The starting design is an 88-residue minibinder that lays two helices and the loop between them against its target, an HTH LytTR-type domain-containing protein from Paenibacillus. Every structure and binding effect described here is computed, and nothing has been measured.

Target sequence: MQQYLSVTKDIEGESGIVSLDGKDIIFLEWSGRLARLLVHTLDHTYYTMGTMKYWTTVLNNSDYRFEIVDRNNAVNVDRIKRLDPILCKAYFEDNLNKNSKYCTMAINRYRKLEREIVTSNPSIIVT

Starting design: DDLVEELMELYNKVEEDNKDLLEDPDGDIDDYIDDVETLVHLASALKKLAKKTDPSSPRYKKIISFYKKVTTTITKNIPIIIEIKRAQ

This is the structural model for those sequences.
């Protein structure tokens, strides 16, 4: 079942409503400075109101697998392609460059996630 | 590209989050513990990096100086964790 989120392309909502497919979301990020939930895809950052916990709950009850990995980040587990254990990062592309997006994690959450992912999806690259 | 710079960025993120947690009246001790554990991980990474670095180089001095900064921050946070636990 395809599930969509109503988001905006800008902080002020001047873009109007954008319907974003939940499967394209790579991670959620709360920005205290902006007072917005940032909704990241590979190529764009979108914005919405509400807490990370609320949206993680919504998405997980819509058949997605989001994990809260620190105070400000929730990652889409099924979109992870690469993990960096030194820097506690998840990447969402096989071929990385300077502009590749990443999601950071607390070390304890990183370790838990790594164990679960490597067991269930051995194609994930840990570098 | 420069691992030392990337580790410094990780440190700065943790310090910023830690400041926000101390100012948050609803702050969760588990989030604070997560930050301290991440600092311990960072110190371990710096120690390993120092072992692979020429001790006479400016890079080595930068790594050791940063390592000392990280361990000082860890030591400062232990009494804070104890105090938060007592308040609960």
């Amino acid at each position: 079942m395809q599930q969509y989120l109503s988001v905006t392309k800008d902080i002020e909502g001047e873009s109007g409503i954008v319907s974003l497919d939940g499967k394209d979301i790579i991670f959620l990020e709360w920005s205290g400075r902006l007072a917005r939930l940032l909704v990241h895809t590979l190529d764009h950052t979108y914005y919405t109101m509400g807490t990370m916990k609320y949206w993680t709950t919504v998405l997980n009850n819509s058949d997605y697998r989001f994990e809260i990995v620190d105070r400000n980040n929730a990652v889409n587990v099924d979109r992870i392609k690469r993990l960096d254990p030194i820097l506690c990062k998840a990447y969402f592309e096989d071929n990385l460059n300077k502009n590749s997006k990443y999601c950071t994690m607390a070390i304890n959450r990183y370790r838990k996630l790594e164990r679960e992912i490597v067991t269930s999806n051995p194609s994930i690259i840990v570098t | 590209d420069d691992l030392v710079e990337e580790l410094m960025e990780l440190y700065n993120k943790v310090e910023e989050d830690n400041k926000d947690l101390l100012e948050d009246p609803d702050g969760d001790i588990d989030d604070y513990i997560d930050d301290v554990e991440t600092l311990v991980h960072l110190a371990s990474a710096l120690k390993k990096l120092a072992k692979k670095t020429d001790p006479s180089s400016p890079r080595y001095k930068k790594i050791i100086s940063f390592y000392k900064k990280v361990t000082t921050t860890i030591t400062k946070n232990i009494p804070i964790i104890i105090e938060i636990k007592r308040a609960q």

On the binder's first helix, Leu3, Glu6, Leu7 and Leu10 gather around the target's Leu87, and Glu6 forms a salt bridge with target Lys89. Further along, binder Lys13 rests against target Thr104. The target's Arg71 pairs with the binder's Asp17 and Asp24 and also touches its Leu21 and Asp31.

On the second helix, Asp34 lies against target Ala106 and pairs with Arg109, while Glu37 meets target Asn108. Binder Thr38 hydrogen bonds to the target backbone at Ile107, and His41 does so at Pro85 and Ile86. Each variant makes one substitution in the incumbent, the best design so far, and is compared with it.

What does D34F, an aromatic ring in place of an acid on the second helix, do?

Prediction: Binding is much weaker. Phe34 lies against the target's Asn108 and Arg109, but it cannot keep the aspartate's salt bridge to Arg109, and the contact with Ala106 goes. Binder Asp17 also loses its bridge to target Arg71. A ring appears to be a poor substitute for a compact acid here.

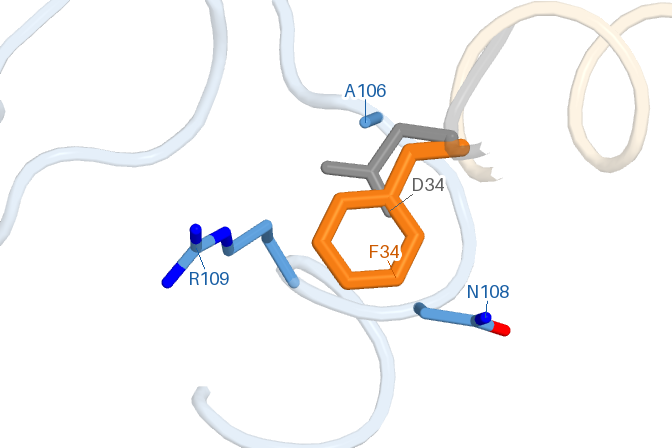
D34F beside target Ala106, Asn108 and Arg109, with the old side chain in gray, the new one in orange and target residues in blue. These views use one predicted model apiece and draw its polar contacts as dashes; the text goes by what most predictions agree on, which may be fewer bonds.

How does the first helix respond to E6Y?

Prediction: The substitution is expected to hurt badly. Glu6 touches the target's Leu87 and pairs with Lys89, whereas the tyrosine variant cannot be placed reliably on the target. Tyrosine removes the charge and adds a rigid ring, and without a trustworthy structure the two effects are hard to separate.

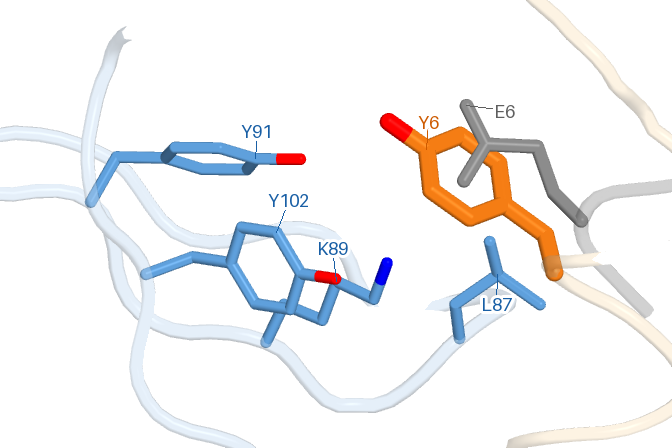
E6Y with target Leu87, Lys89, Tyr91 and Tyr102.

What happens when L7A shortens the neighboring leucine?

Prediction: This variant is far less likely to bind, by the model, and its position on the target is uncertain. Leu7 belongs to the hydrophobic cluster around target Leu87. Alanine's methyl group may leave a gap there or loosen the binder's own core.

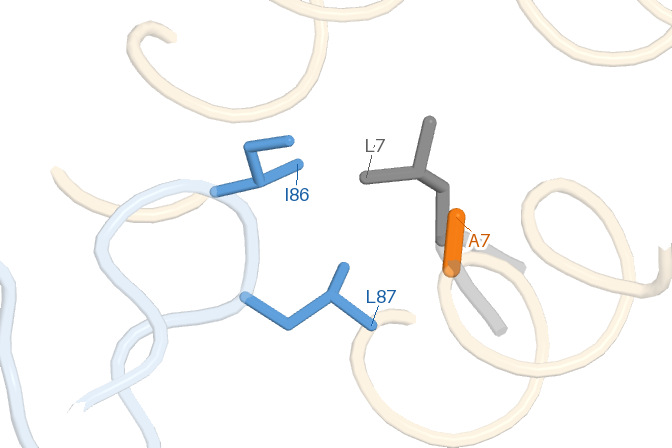
L7A with target Ile86 and Leu87.

And E6Q, which turns the acid into an amide?

Prediction: Expected binding is about the same, and the starting design stays. Gln6 keeps the contact with target Leu87 and replaces the salt bridge to Lys89 with a hydrogen bond, while binder Asp31 gains a bridge to target Arg109. Set beside the tyrosine result, this suggests that a slender, polar shape matters more than charge at position 6.

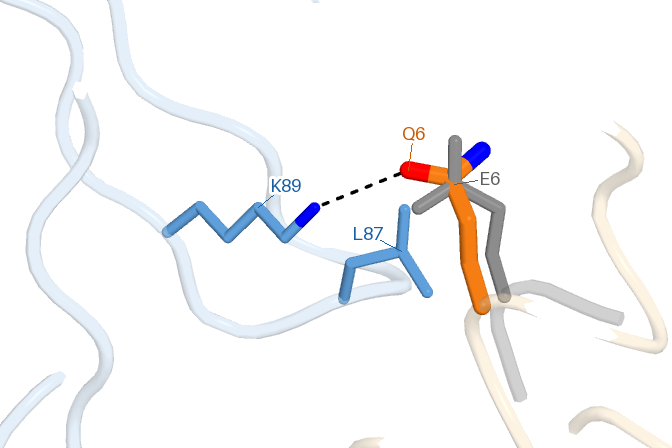
E6Q beside target Leu87 and Lys89.

What comes of lengthening an acid on the first helix with D17E?

Prediction: The change is predicted to weaken binding. Asp17 rests against target Arg71 and forms a salt bridge with it. Glu17 loses both interactions and ends up near the target's Asp70, where like charges probably repel. A new bridge from binder Lys13 to Asp70 does not appear to make up the difference.

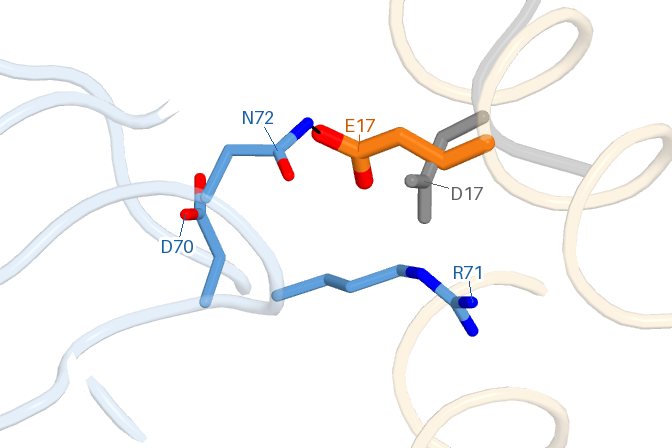
D17E with target Asp70, Arg71 and Asn72.

Does L21I, which moves a branch in the side chain, make a difference?

Prediction: Binding is essentially unchanged, so Leu21 stays. Isoleucine lies against target Arg71 as leucine does, and binder Thr38 settles against target Ile107. Either isomer seems able to supply a nonpolar surface beside the arginine.

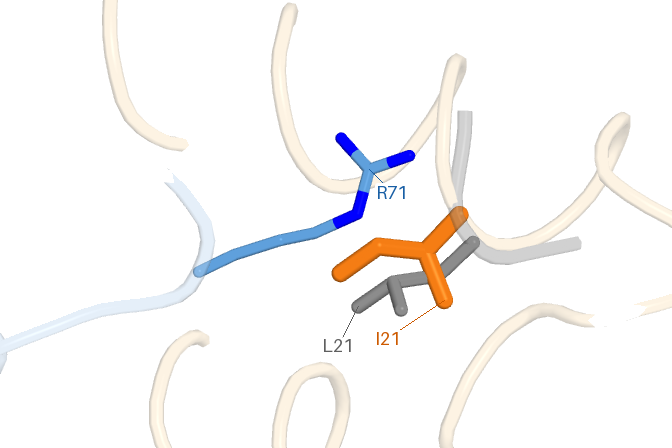
L21I next to target Arg71.

How does L10E fare, with an acid replacing a leucine on the first helix?

Prediction: It is expected to hurt. Leu10 sits against target Leu87, but Glu10 only grazes Leu87, Lys89 and Thr104. Binder Lys13 also slips off target Thr104, although some contacts appear elsewhere. With no salt bridge to Lys89, the acid apparently gets little in return for the hydrophobic contact it gives up.

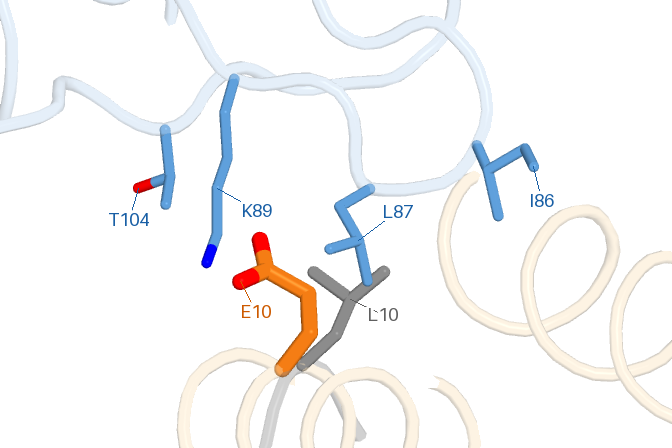
L10E among target Ile86, Leu87, Lys89 and Thr104.

What about A45L, a larger side chain further along the second helix?

Prediction: Binding is stronger, and A45L joins the incumbent. Ala45 has no consistent contact with the target, and Leu45 only brushes its Ile86. Elsewhere, binder Asp34 gains a hydrogen bond to target Asn108 and closer contact with Arg109. Meanwhile the binder's Leu3 and Leu7 ease away from target Leu87, and Glu6 loses its bridge to Lys89. The benefit may come from a shift in how the helices sit, since the new leucine touches so little.

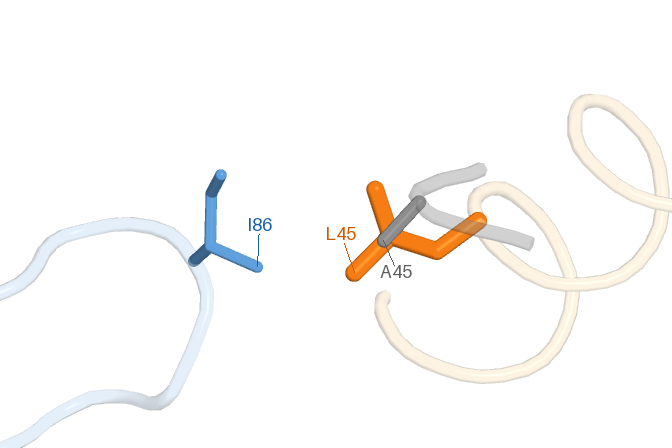
A45L near target Ile86.

With Leu45 in place, what is the effect of D34E?

Prediction: The model finds this variant much less likely to bind and gives it no dependable placement. Asp34 now touches the target's Ala106, hydrogen bonds to Asn108 and pairs with Arg109. Glutamate keeps the charge but carries it one carbon further out. Together with the phenylalanine result, this points to a site that needs aspartate's short reach.

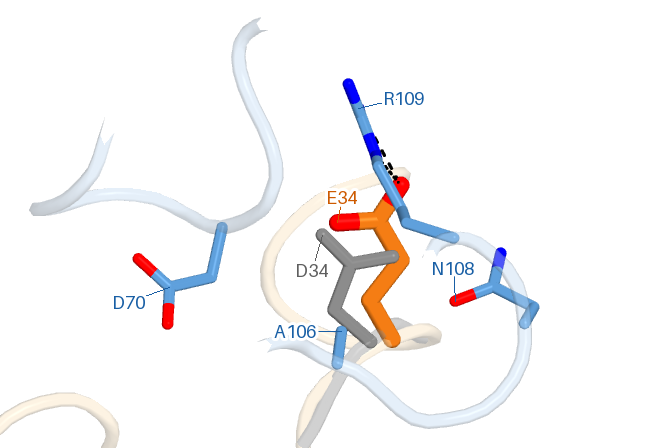
D34E with target Asp70, Ala106, Asn108 and Arg109.

Does the extra carbon of V14I matter on the first helix?

Prediction: It is predicted to weaken binding sharply. Neither valine nor isoleucine makes a lasting contact with the target, and the binder's Leu7 and Leu45 actually gain contact with target Leu87 and Ile86, respectively. The contacts do not explain the loss, though crowding within the binder is a possibility.

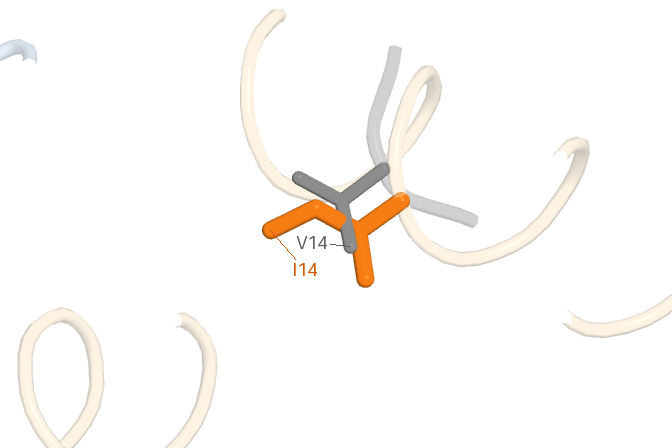
V14I, with no target residue close enough to be drawn.

What follows from reversing a charge with D20K?

Prediction: Binding is far weaker. Both Asp20 and Lys20 only skim the target's Arg71, but in the variant binder Asp17 fits less closely against Arg71, as does binder Asp34 against target Arg109. A positive charge may disturb the acidic surroundings that the binder offers Arg71, even without much direct contact.

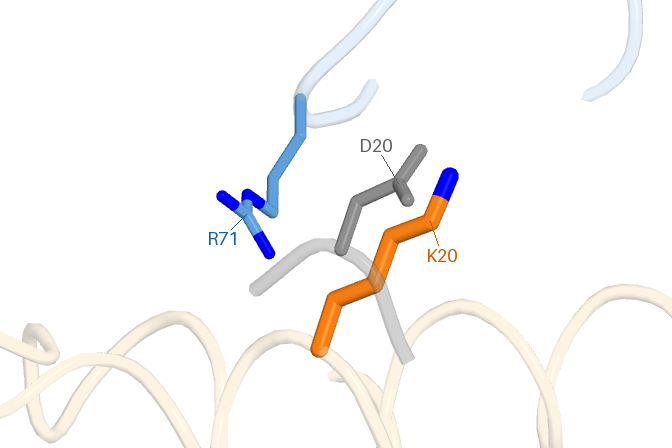
D20K near target Arg71.

How does E37D, a shorter acid on the second helix, compare?

Prediction: Expected binding hardly moves, and Glu37 is retained. Asp37 keeps the contact with target Asn108 and adds a hydrogen bond to it. An exposed hydrogen bond competes with water, which may be why it brings no clear gain.

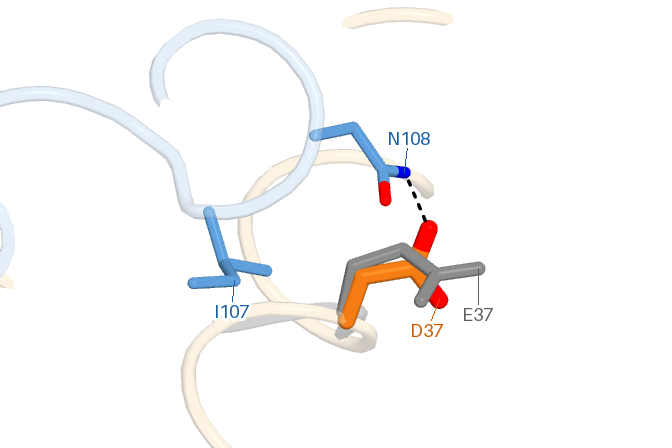
E37D beside target Ile107 and Asn108.

What does exchanging isomers with L7I do?

Prediction: The variant is less likely to bind, by the model. Leu7 now has only a glancing contact with target Leu87, and so does Ile7. Binder Leu3 regains Leu87 and Glu6 regains its bridge to target Lys89, so the contacts do not account for the decline. Isoleucine branches close to the backbone and may fit the binder's helix less well.

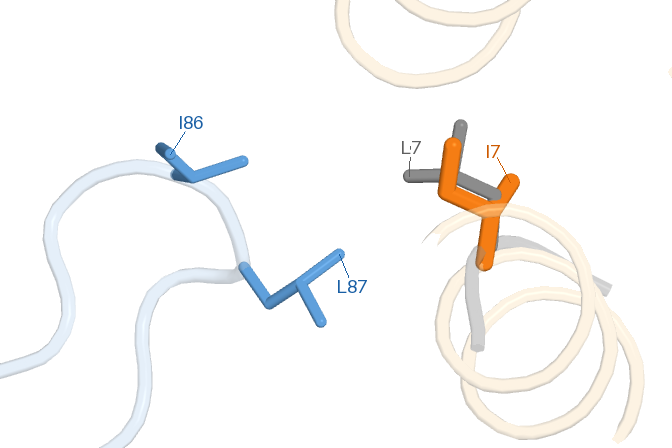
L7I with target Ile86 and Leu87.

And K13R, one basic side chain for another?

Prediction: This is expected to hurt. In the incumbent, Lys13 both touches and hydrogen bonds to target Thr104. Arg13 still touches it, but loses the hydrogen bond and brings its positive charge near the target's Lys89. The lost bond and the repulsion together offer a plausible explanation.

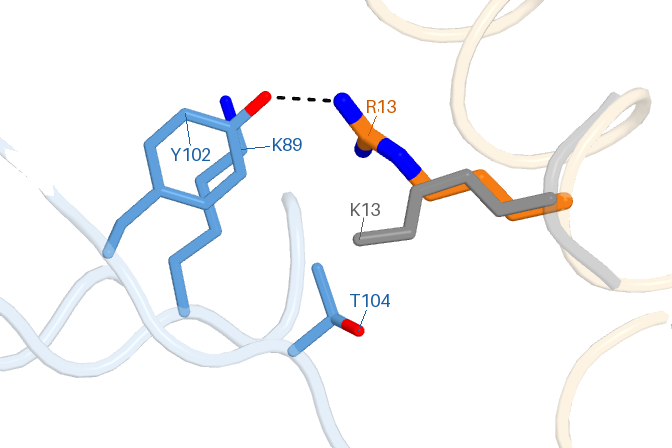
K13R with target Lys89, Tyr102 and Thr104.

What happens when D31S puts a small, neutral residue on the second helix?

Prediction: Binding is weaker. Ser31 touches target Arg71 just as Asp31 does, and binder Leu7 moves back against target Leu87. No lost contact explains the result, but the aspartate's charge may help attract the target's Arg71 and Arg109 without a steady salt bridge.

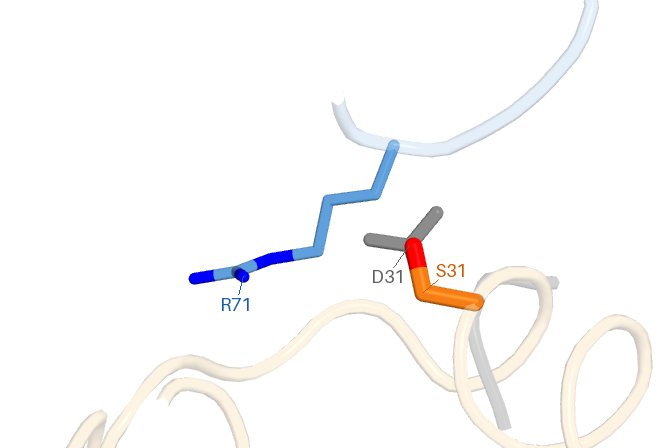
D31S next to target Arg71.

What is the effect of placing a charge on the first helix with L7E?

Prediction: It is predicted to weaken binding severely, and no reliable complex emerges. Although Leu7 only grazes target Leu87, glutamate would put an acid among hydrophobic side chains. Since alanine and isoleucine also do worse, the position seems to depend on leucine's size, shape and nonpolar character, perhaps partly to support the binder's fold.

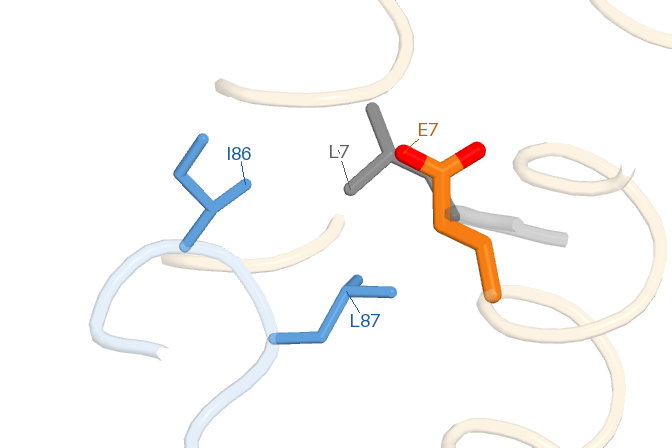
L7E with target Ile86 and Leu87.

How does the loop between the helices respond to D24W?

Prediction: The variant is far less likely to bind, and the model cannot settle where it sits. Asp24 forms a salt bridge with target Arg71, which tryptophan cannot do. The bulky ring might also distort the loop, though that remains speculation without a dependable structure.

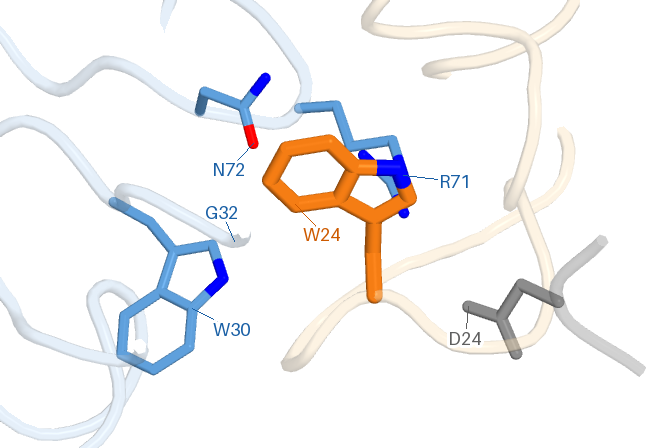
D24W laid onto the earlier design's pose, with target Trp30, Gly32, Arg71 and Asn72.

What about K13Y, an aromatic ring in place of the lysine?

Prediction: Binding is stronger, and K13Y is carried forward alongside A45L. Tyr13 gives up lysine's hydrogen bond to target Thr104 but still rests against that residue, and it forms new hydrogen bonds to the target's Asp70 and Asn73. Binder His41 also gains contact with target Ile86. The rigid ring probably presents its hydroxyl to these polar partners while avoiding the charge repulsion seen with arginine.

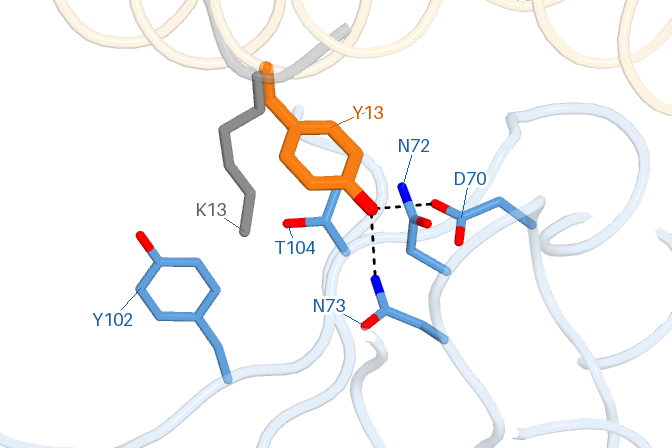
K13Y with target Asp70, Asn72, Asn73, Tyr102 and Thr104.

What does E37D do when Tyr13 is present?

Prediction: Again there is no appreciable change in expected binding, and Glu37 stays. Glutamate rests against target Asn108, while aspartate now makes only light contact with Ile107 and Asn108. Similar outcomes despite different contacts suggest that the length of this acid matters little.

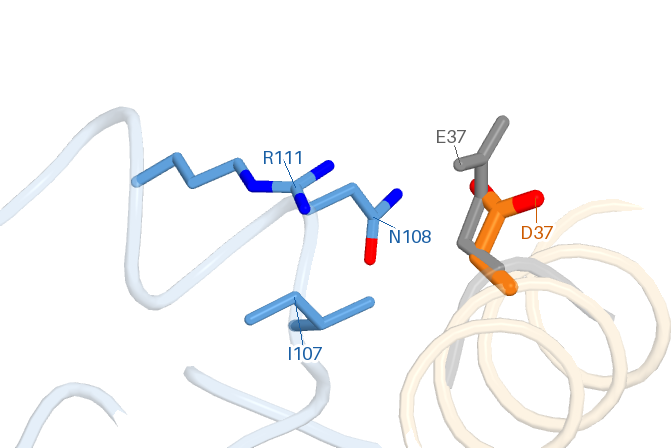
E37D with target Ile107, Asn108 and Arg111.

The best design overall carries A45L and K13Y. Its predicted binding is much stronger than that of the starting design, and its interface is modelled with confidence.

Final design: DDLVEELMELYNYVEEDNKDLLEDPDGDIDDYIDDVETLVHLASLLKKLAKKTDPSSPRYKKIISFYKKVTTTITKNIPIIIEIKRAQ

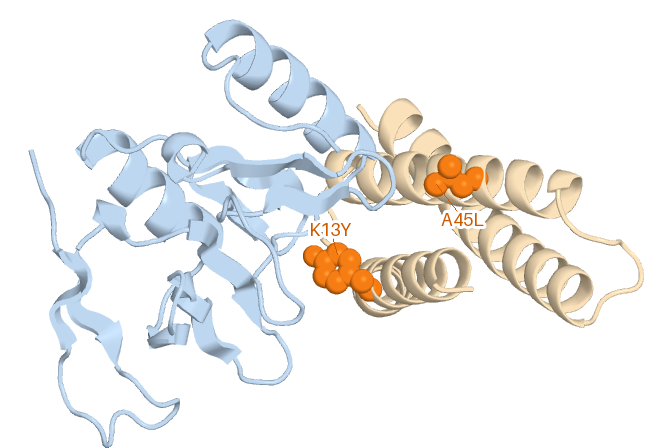
The whole final complex, with the target in pale blue, the binder in pale orange and the side chains that differ from the start as orange spheres.

For this target, the predictions favor short acids facing its arginines. Binder Asp17 pairs with target Arg71 and hydrogen bonds to Asn72, while binder Asp34 engages target Ala106, Asn108 and Arg109. Even glutamate is a poor replacement at either position. Aspartates at binder positions 20, 24 and 31 also do better than the basic, bulky and neutral alternatives tried, respectively.

Near target Leu87, the model prefers leucine at binder positions 7 and 10 and a slender polar residue, glutamate or glutamine, at 6. Position 13 is best served by tyrosine, which covers target Thr104 and reaches Asp70 and Asn73. Leucine is favored at 45 and valine at 14, despite little or no direct contact. Binder Thr38 and His41 hold the target backbone at Ile107 and Ile86 in the final model, though neither has been varied, and positions 21 and 37 tolerate the conservative swaps tried.

The predictions argue against acids in the binder's leucine cluster, large rings at its positions 6, 24 and 34, and side chains that bring a like charge near the target's Asp70, Arg71 or Lys89.